# Mutating a minibinder against a thioredoxin family protein

The binder covered a largely acidic surface on a thioredoxin family protein from a Verrucomicrobiae bacterium. Helical segments and two loops made up this site, with nonpolar side chains scattered among the charges.

Target sequence: MLAFRPLIISIASALCLPTAVRAEPSSAPTFAAAQAKAKSEQRLLFLLFKSSDCKHCRKFDENVFSTPVFQDFARQHLSLMVYDVDAYAALSEDERELALSLEEKYDVDKMPAIVVYAPDGKELLRTQGYRGTEAEKIVAQLKTMLP

Starting minibinder, 65 residues: EELVEIDEFEERLLRRVKSEEAKRNIRFIMERLRRKKRGKRYFNPYDKRFLPEFDRNLIKRLLRQ

Folding the sequences together gives this model.
């Protein structure tokens, strides 16, 4: 007598797969990890500084970062490093020191602040602030920087 | 125009906030400021190069808690 096993979990998992099966690109846990991914996968390194107390950061997220056109491009071509000042307490001391030193190096006084590097670490672009540039235009600019 | 001593500014903020989380955020703001002033003792708190709007807004939020 073999007991019938409920295979519902396996079937339910397959039936419950969300339309967002694609993994959303997420920030690397450290800048060094983002650099390693950029180099090994020949991606642009996209460094972003942001704050929840930053109106232009919210607009950038809504109009660029969270859009399908940017997210699809990022998934294929970017290594992301996101420093959110609200999350600095959760960083290791070494990583927080690095985040603060990068803020100093780039003289960050407006956010969102963005630095783009080639896979080998050469700086290609730095900007601060956001004035409403469309996501498609930002992606088009980044495409010109691909190796 | 009106210069404020950085250490005194931090001390005043730390006395006014209640939670340890708020105190940590104040210390990160002050660390950012000290890096930009490069060892100077005084700053103008209305100069956005040294106290950017995002840090000023965070301070306001922390003081309302």
């Amino acid at each position: 007598m073999l007991a019938f096993r409920p295979l519902i979990i396996s079937i339910a998992s397959a039936l419950c797969l969300p339309t967002a099966v694609r993994a959303e690109p997420s920030s690397a846990p450290t800048f060094a990890a983002a650099q390693a991914k950029a180099k090994s996968e020949q991606r642009l390194l996209f460094l972003l500084f942001k704050s929840s107390d930053c109106k232009h950061c919210r607009k950038f997220d809504e109009n660029v970062f969270s859009t399908p056109v940017f997210q699809d491009f990022a998934r294929q071509h970017l290594s992301l490093m996101v420093y959110d000042v609200d999350a600095y307490a959760a960083l290791s001391e070494d990583e927080r020191e690095l985040a603060l030193s990068l803020e100093e190096k780039y003289d960050v006084d407006k956010m969102p602040a963005i630095v783009v590097y080639a896979p080998d670490g050469k700086e290609l672009l730095r900007t601060q602030g956001y004035r409403g540039t469309e996501a498609e235009k930002i992606v088009a600019q980044l495409k010109t920087m691909l190796p | 125009e009106e210069l404020v001593e950085i250490d005194e500014f931090e001390e005043r903020l730390l006395r006014r906030v209640k939670s340890e989380e708020a105190k940590r955020n104040i210390r990160f703001i002050m660390e950012r400021l000290r890096r930009k002033k490069r060892g100077k003792r005084y700053f103008n708190p209305y100069d956005k190069r040294f106290l950017p709007e995002f840090d000023r807004n965070l301070i306001k939020r922390l003081l309302r808690q």

The structures were predicted, and every outcome was computed from their interfaces rather than measured. Each round mutated the baseline, meaning the best design so far, and was compared with it.

## Round 1: R32E

R32E made predicted affinity far lower. Arg32, on the binder's second helix, had rested against the target's Glu103 in a salt bridge. The mutant could not be placed reliably, plausibly because reversing the charge turned attraction into repulsion.

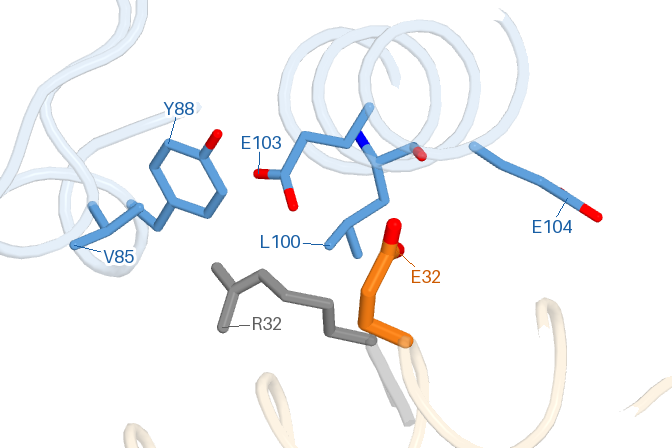
R32E overlaid on the earlier pose near the target's Leu100 and Glu103, with the old side chain gray, the new one orange and target residues blue. Dashes in these pictures mark polar contacts in a single prediction; the description keeps to bonds found in a majority of the models.

## Round 2: R61Q

With R61Q, in the binder's third helix, computed binding went down sharply. Arginine had formed a salt bridge with the target's Asp53. Neutral glutamine cannot supply that pairing, which may explain why the binder's position became uncertain.

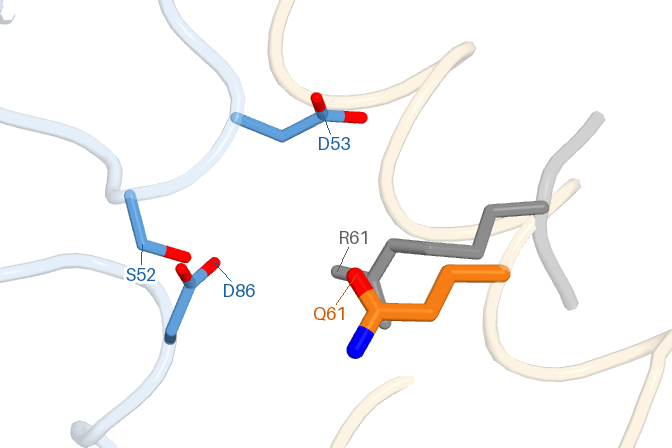
R61Q with the target's Ser52, Asp53 and Asp86.

## Round 3: E31M

E31M underperformed badly in silico. The binder's Glu31, on the second helix, had touched the target's Leu100 while sitting near the like-charged Glu97. Methionine might have been expected to relieve that repulsion, yet no dependable complex emerged. The contacts did not explain why.

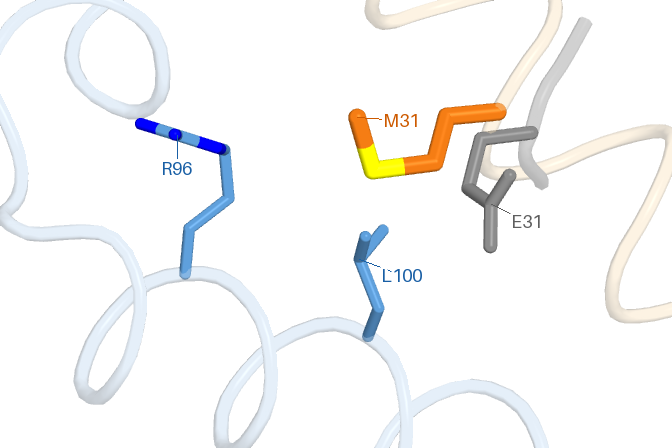
E31M with the target's Arg96 and Leu100.

## Round 4: R35I

The modelled interaction got much weaker with R35I. From the binder's second helix, Arg35 had paired with the target's Glu97 and Glu104 and lain against Leu100. Isoleucine is greasy but short and uncharged, so the lost salt bridges probably accounted for the poorly defined complex.

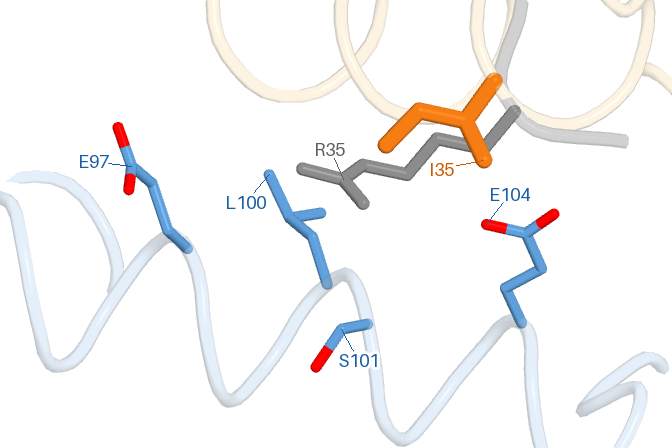
R35I with the target's Glu97, Leu100, Ser101 and Glu104.

## Round 5: F28K

F28K sent computed binding far down. The binder's Phe28, also on the second helix, had nestled against the target's Tyr88, Ala89 and Arg96. The mutant's placement was unreliable, perhaps because lysine brought a positive charge to a nonpolar contact beside an arginine.

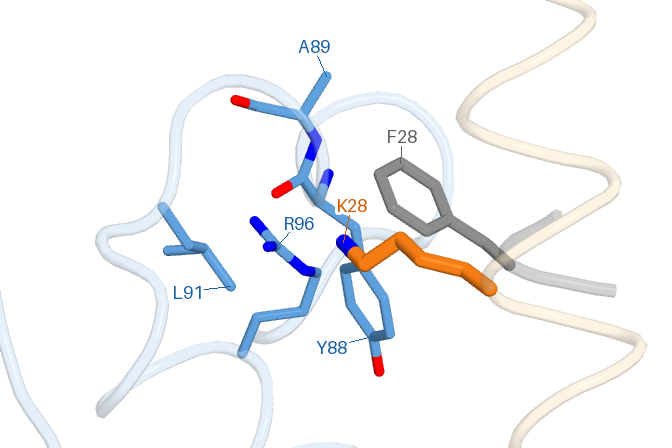
F28K overlaid on the earlier pose, with the target's Tyr88, Ala89 and Arg96.

## Round 6: R38E

Predicted affinity was about the same after R38E, and the baseline stayed. Arg38, in a binder loop, had only grazed the target's Glu104, and glutamate made no lasting contact. The position seemed peripheral enough to tolerate a charge reversal.

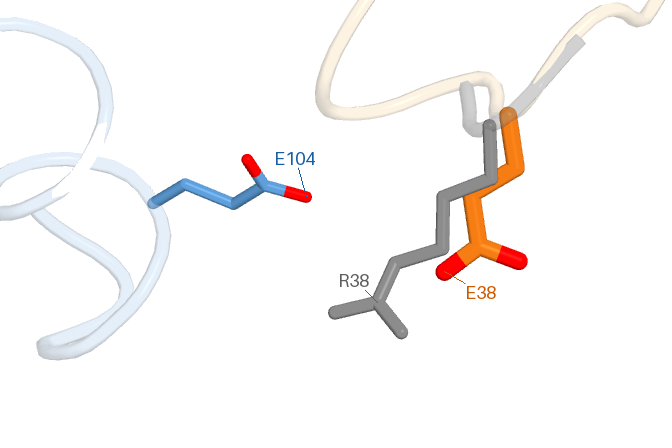
R38E with the target's Glu104.

## Round 7: K36Q

K36Q left the modelled interaction far weaker. Lys36, on the binder's second helix, had hydrogen-bonded to the backbone of the target's Val108, and the mutant found no convincing position. Glutamine can donate hydrogen bonds too, so lysine's reach or charge may have mattered.

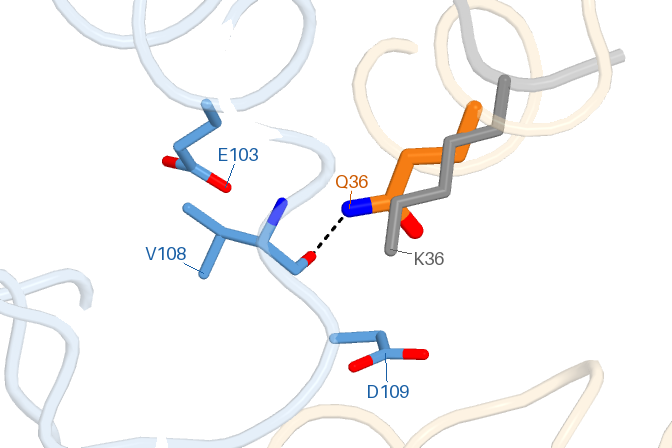
K36Q with the target's Glu103, Val108 and Asp109.

## Round 8: F54D

Predicted affinity was much lower for F54D. Phe54, in the binder's third helix, had leaned on the target's Met111. Aspartate removed the ring and brought negative charge to an acidic neighborhood, and either change could explain why the complex became uncertain.

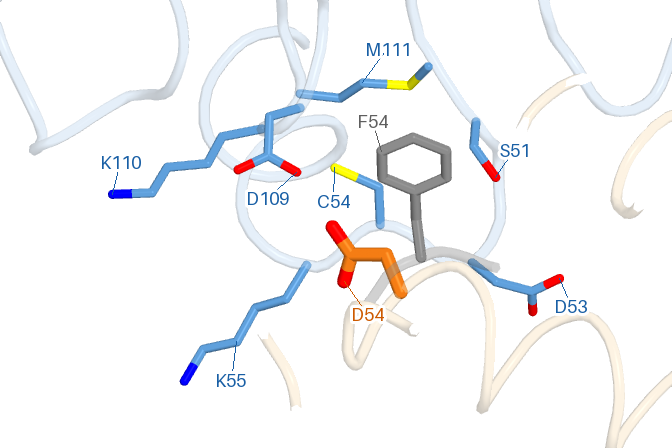
F54D with the target's Asp53, Asp109 and Met111.

## Round 9: F54Y

F54Y outperformed the baseline in silico and replaced it. Tyrosine kept phenylalanine's contact with the target's Met111, extended it to Asp109 and Lys110, and hydrogen-bonded to the Val108 backbone. A ring with a polar tip apparently suited this loop. The binder's Glu31 also lost its close approach to the target's Glu97, though that returned later.

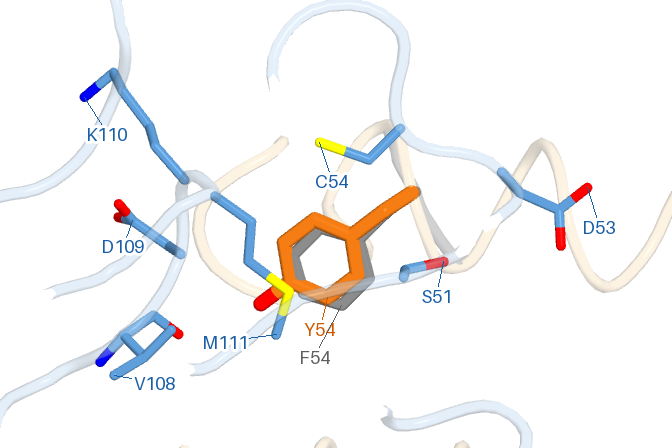
F54Y with the target's Val108, Asp109, Lys110 and Met111.

## Round 10: R32H

Computed binding went down steeply when R32H was made on the F54Y baseline, and no trustworthy arrangement was found. Histidine is shorter than arginine and mostly neutral, so it probably could not replace the salt bridge to the target's Glu103.

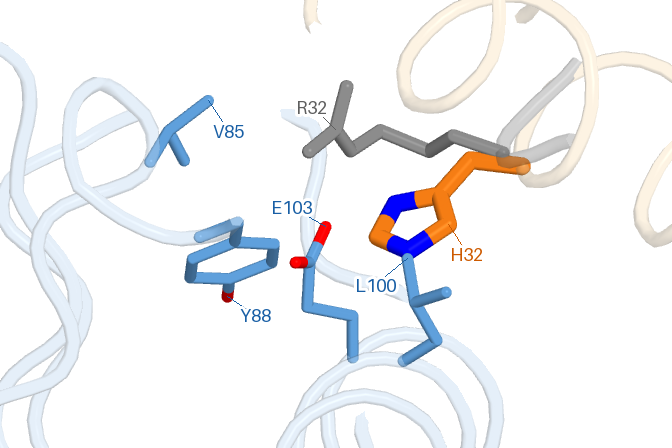
R32H overlaid on the earlier pose, with the target's Tyr88, Leu100 and Glu103.

## Round 11: K36F

K36F fell far short of the baseline in silico. A phenyl ring cannot make lysine's hydrogen bond to the target's Val108 backbone, and the binder's placement became doubtful. Together with K36Q, this suggested a need for a long, positive donor.

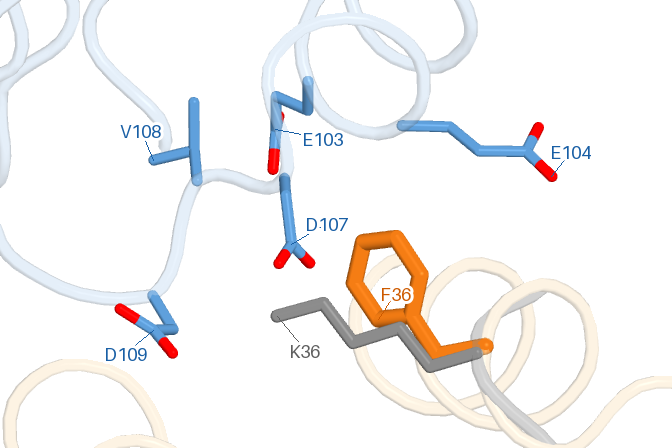
K36F with the target's Asp107, Val108 and Asp109.

## Round 12: F28I

F28I gave higher predicted affinity and joined F54Y in the baseline. Isoleucine touched the same target residues as phenylalanine: Tyr88, Ala89 and Arg96. Elsewhere, the binder's Arg32 shifted its packing from the target's Glu103 to Leu100, its Tyr54 reached Val85, and its Leu58 reached Asp86, while its Arg38 and Pro52 lost contacts. The smaller nonpolar side chain may have let the helices settle differently.

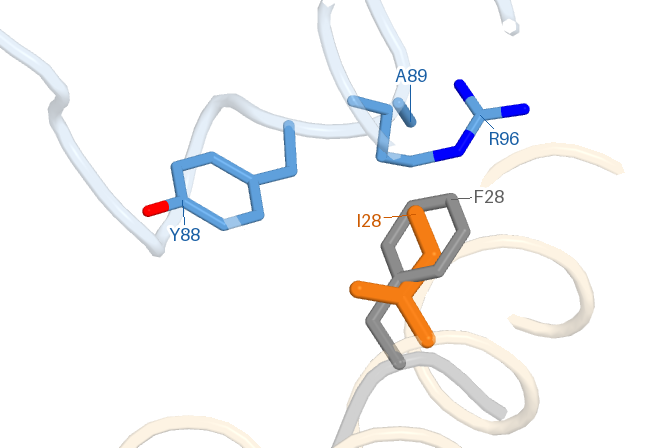
F28I with the target's Tyr88, Ala89 and Arg96.

## Round 13: I29R

The modelled interaction became much weaker with I29R. Ile29, on the binder's second helix, had made no persistent target contact, whereas arginine formed a salt bridge with the target's Glu103. The binder's Lys36 also gained one with the target's Asp107, but its Leu58 and Arg61 lost hold of Asp86. The new pairings may have come at the expense of the third helix's fit.

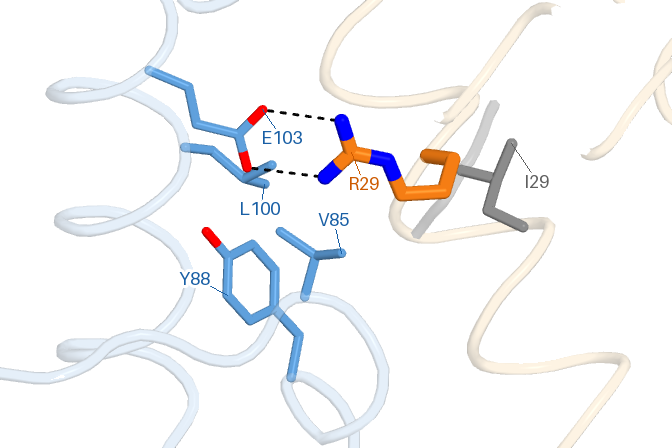
I29R with the target's Val85, Tyr88, Leu100 and Glu103.

## Round 14: N25R

N25R underperformed in silico. Asn25, on the binder's second helix, had brushed the target's Asp86 and Ala89, and arginine merely skimmed Asp86 without forming a salt bridge. Although contacts appeared elsewhere, the binder's Glu31 and Arg32 came off the target's Leu100 and its Tyr54 left Val85, possibly costing useful nonpolar packing.

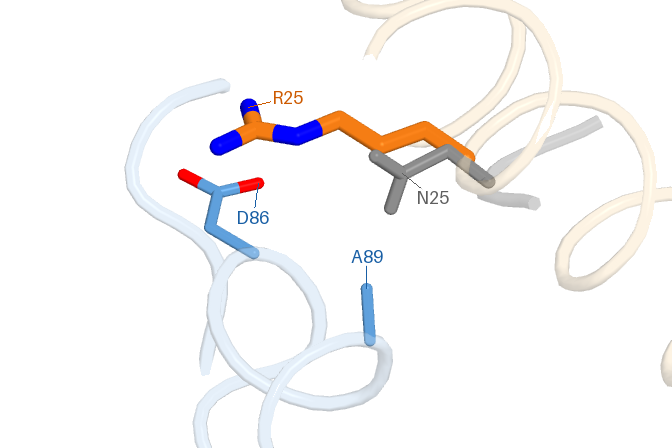
N25R with the target's Asp86 and Ala89.

## Round 15: L58M

Computed binding went up with L58M, which was carried forward alongside F28I and F54Y. Leucine, in the binder's third helix, had pressed on the target's Asp86, while methionine only lightly touched Asp53 and Asp86. The benefit may have been indirect: the binder's Asn57 gained a hydrogen bond to the target's Asp53 backbone and its Pro52 returned to Asp109, although its Tyr54 left Val85.

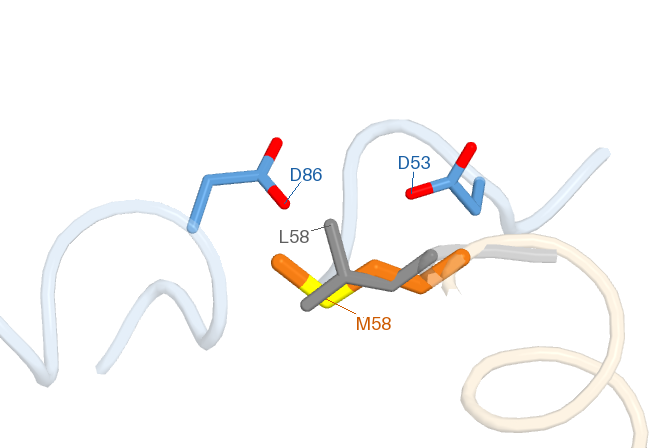
L58M with the target's Asp53 and Asp86.

## Round 16: Y54M

Y54M made predicted affinity far lower. Tyrosine had lain along the target's Asp109, Lys110 and Met111. Methionine kept Met111 but otherwise turned toward the target's Ser51, Asp53 and Cys54, and the binder's Pro52 lost Asp109. Despite new packing elsewhere, a flexible chain seemed a poor substitute for the ring.

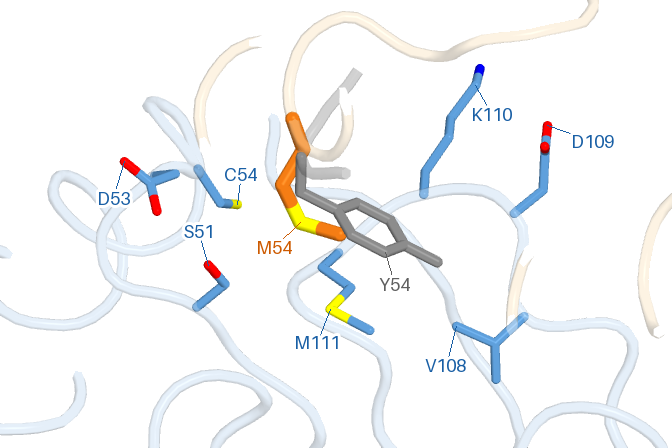
Y54M with the target's Ser51, Asp53, Cys54 and Asp109 to Met111.

## Round 17: R32N

R32N weakened the modelled interaction greatly. Asparagine still touched the target's Leu100, but a hydrogen bond replaced the salt bridge to Glu103, and the binder's Arg35 lost its pairing with the target's Glu104. As with glutamate and histidine, the absence of a long, positive side chain was the likely cause.

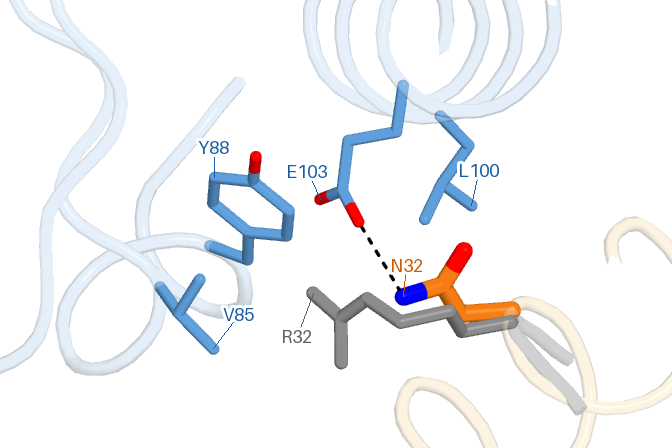
R32N with the target's Val85, Tyr88, Leu100 and Glu103.

## The resulting design

The best design combined F28I, F54Y and L58M. Its predicted affinity was far higher than that of the start, and its interface was modelled with confidence.

Final sequence: EELVEIDEFEERLLRRVKSEEAKRNIRIIMERLRRKKRGKRYFNPYDKRFLPEYDRNMIKRLLRQ

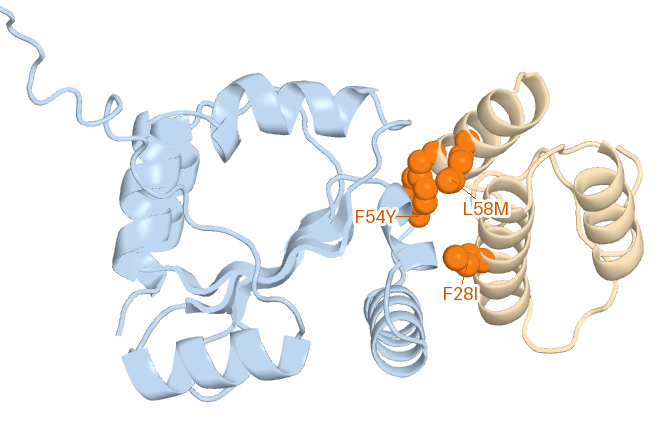
The final complex, with the target pale blue, the binder pale orange and side chains that differ from the start as orange spheres.

## What this target wants from a binder

The predictions favored long, positive side chains facing the target's acids: binder Arg32 at Glu103, Arg35 at Glu97 and Glu104, and Arg61 at Asp53 and Asp86. They also favored the binder's Lys36 at the target's Val108 backbone, and keeping its Glu31 beside Leu100 despite the nearby like charge.

For packing, they preferred a compact nonpolar isoleucine at binder position 28, against the target's Tyr88, Ala89 and Arg96. Position 54 did best with an aromatic ring along the target's Asp109 to Met111, especially tyrosine, although its backbone hydrogen bond did not persist in the final model. Methionine was preferred over leucine at binder position 58.

The models argued against removing those positive charges, placing lysine at 28, or giving up the ring at 54. Extra arginines at 25 and 29 also lowered computed binding: even on this acidic surface, positive charge was favored only in particular places.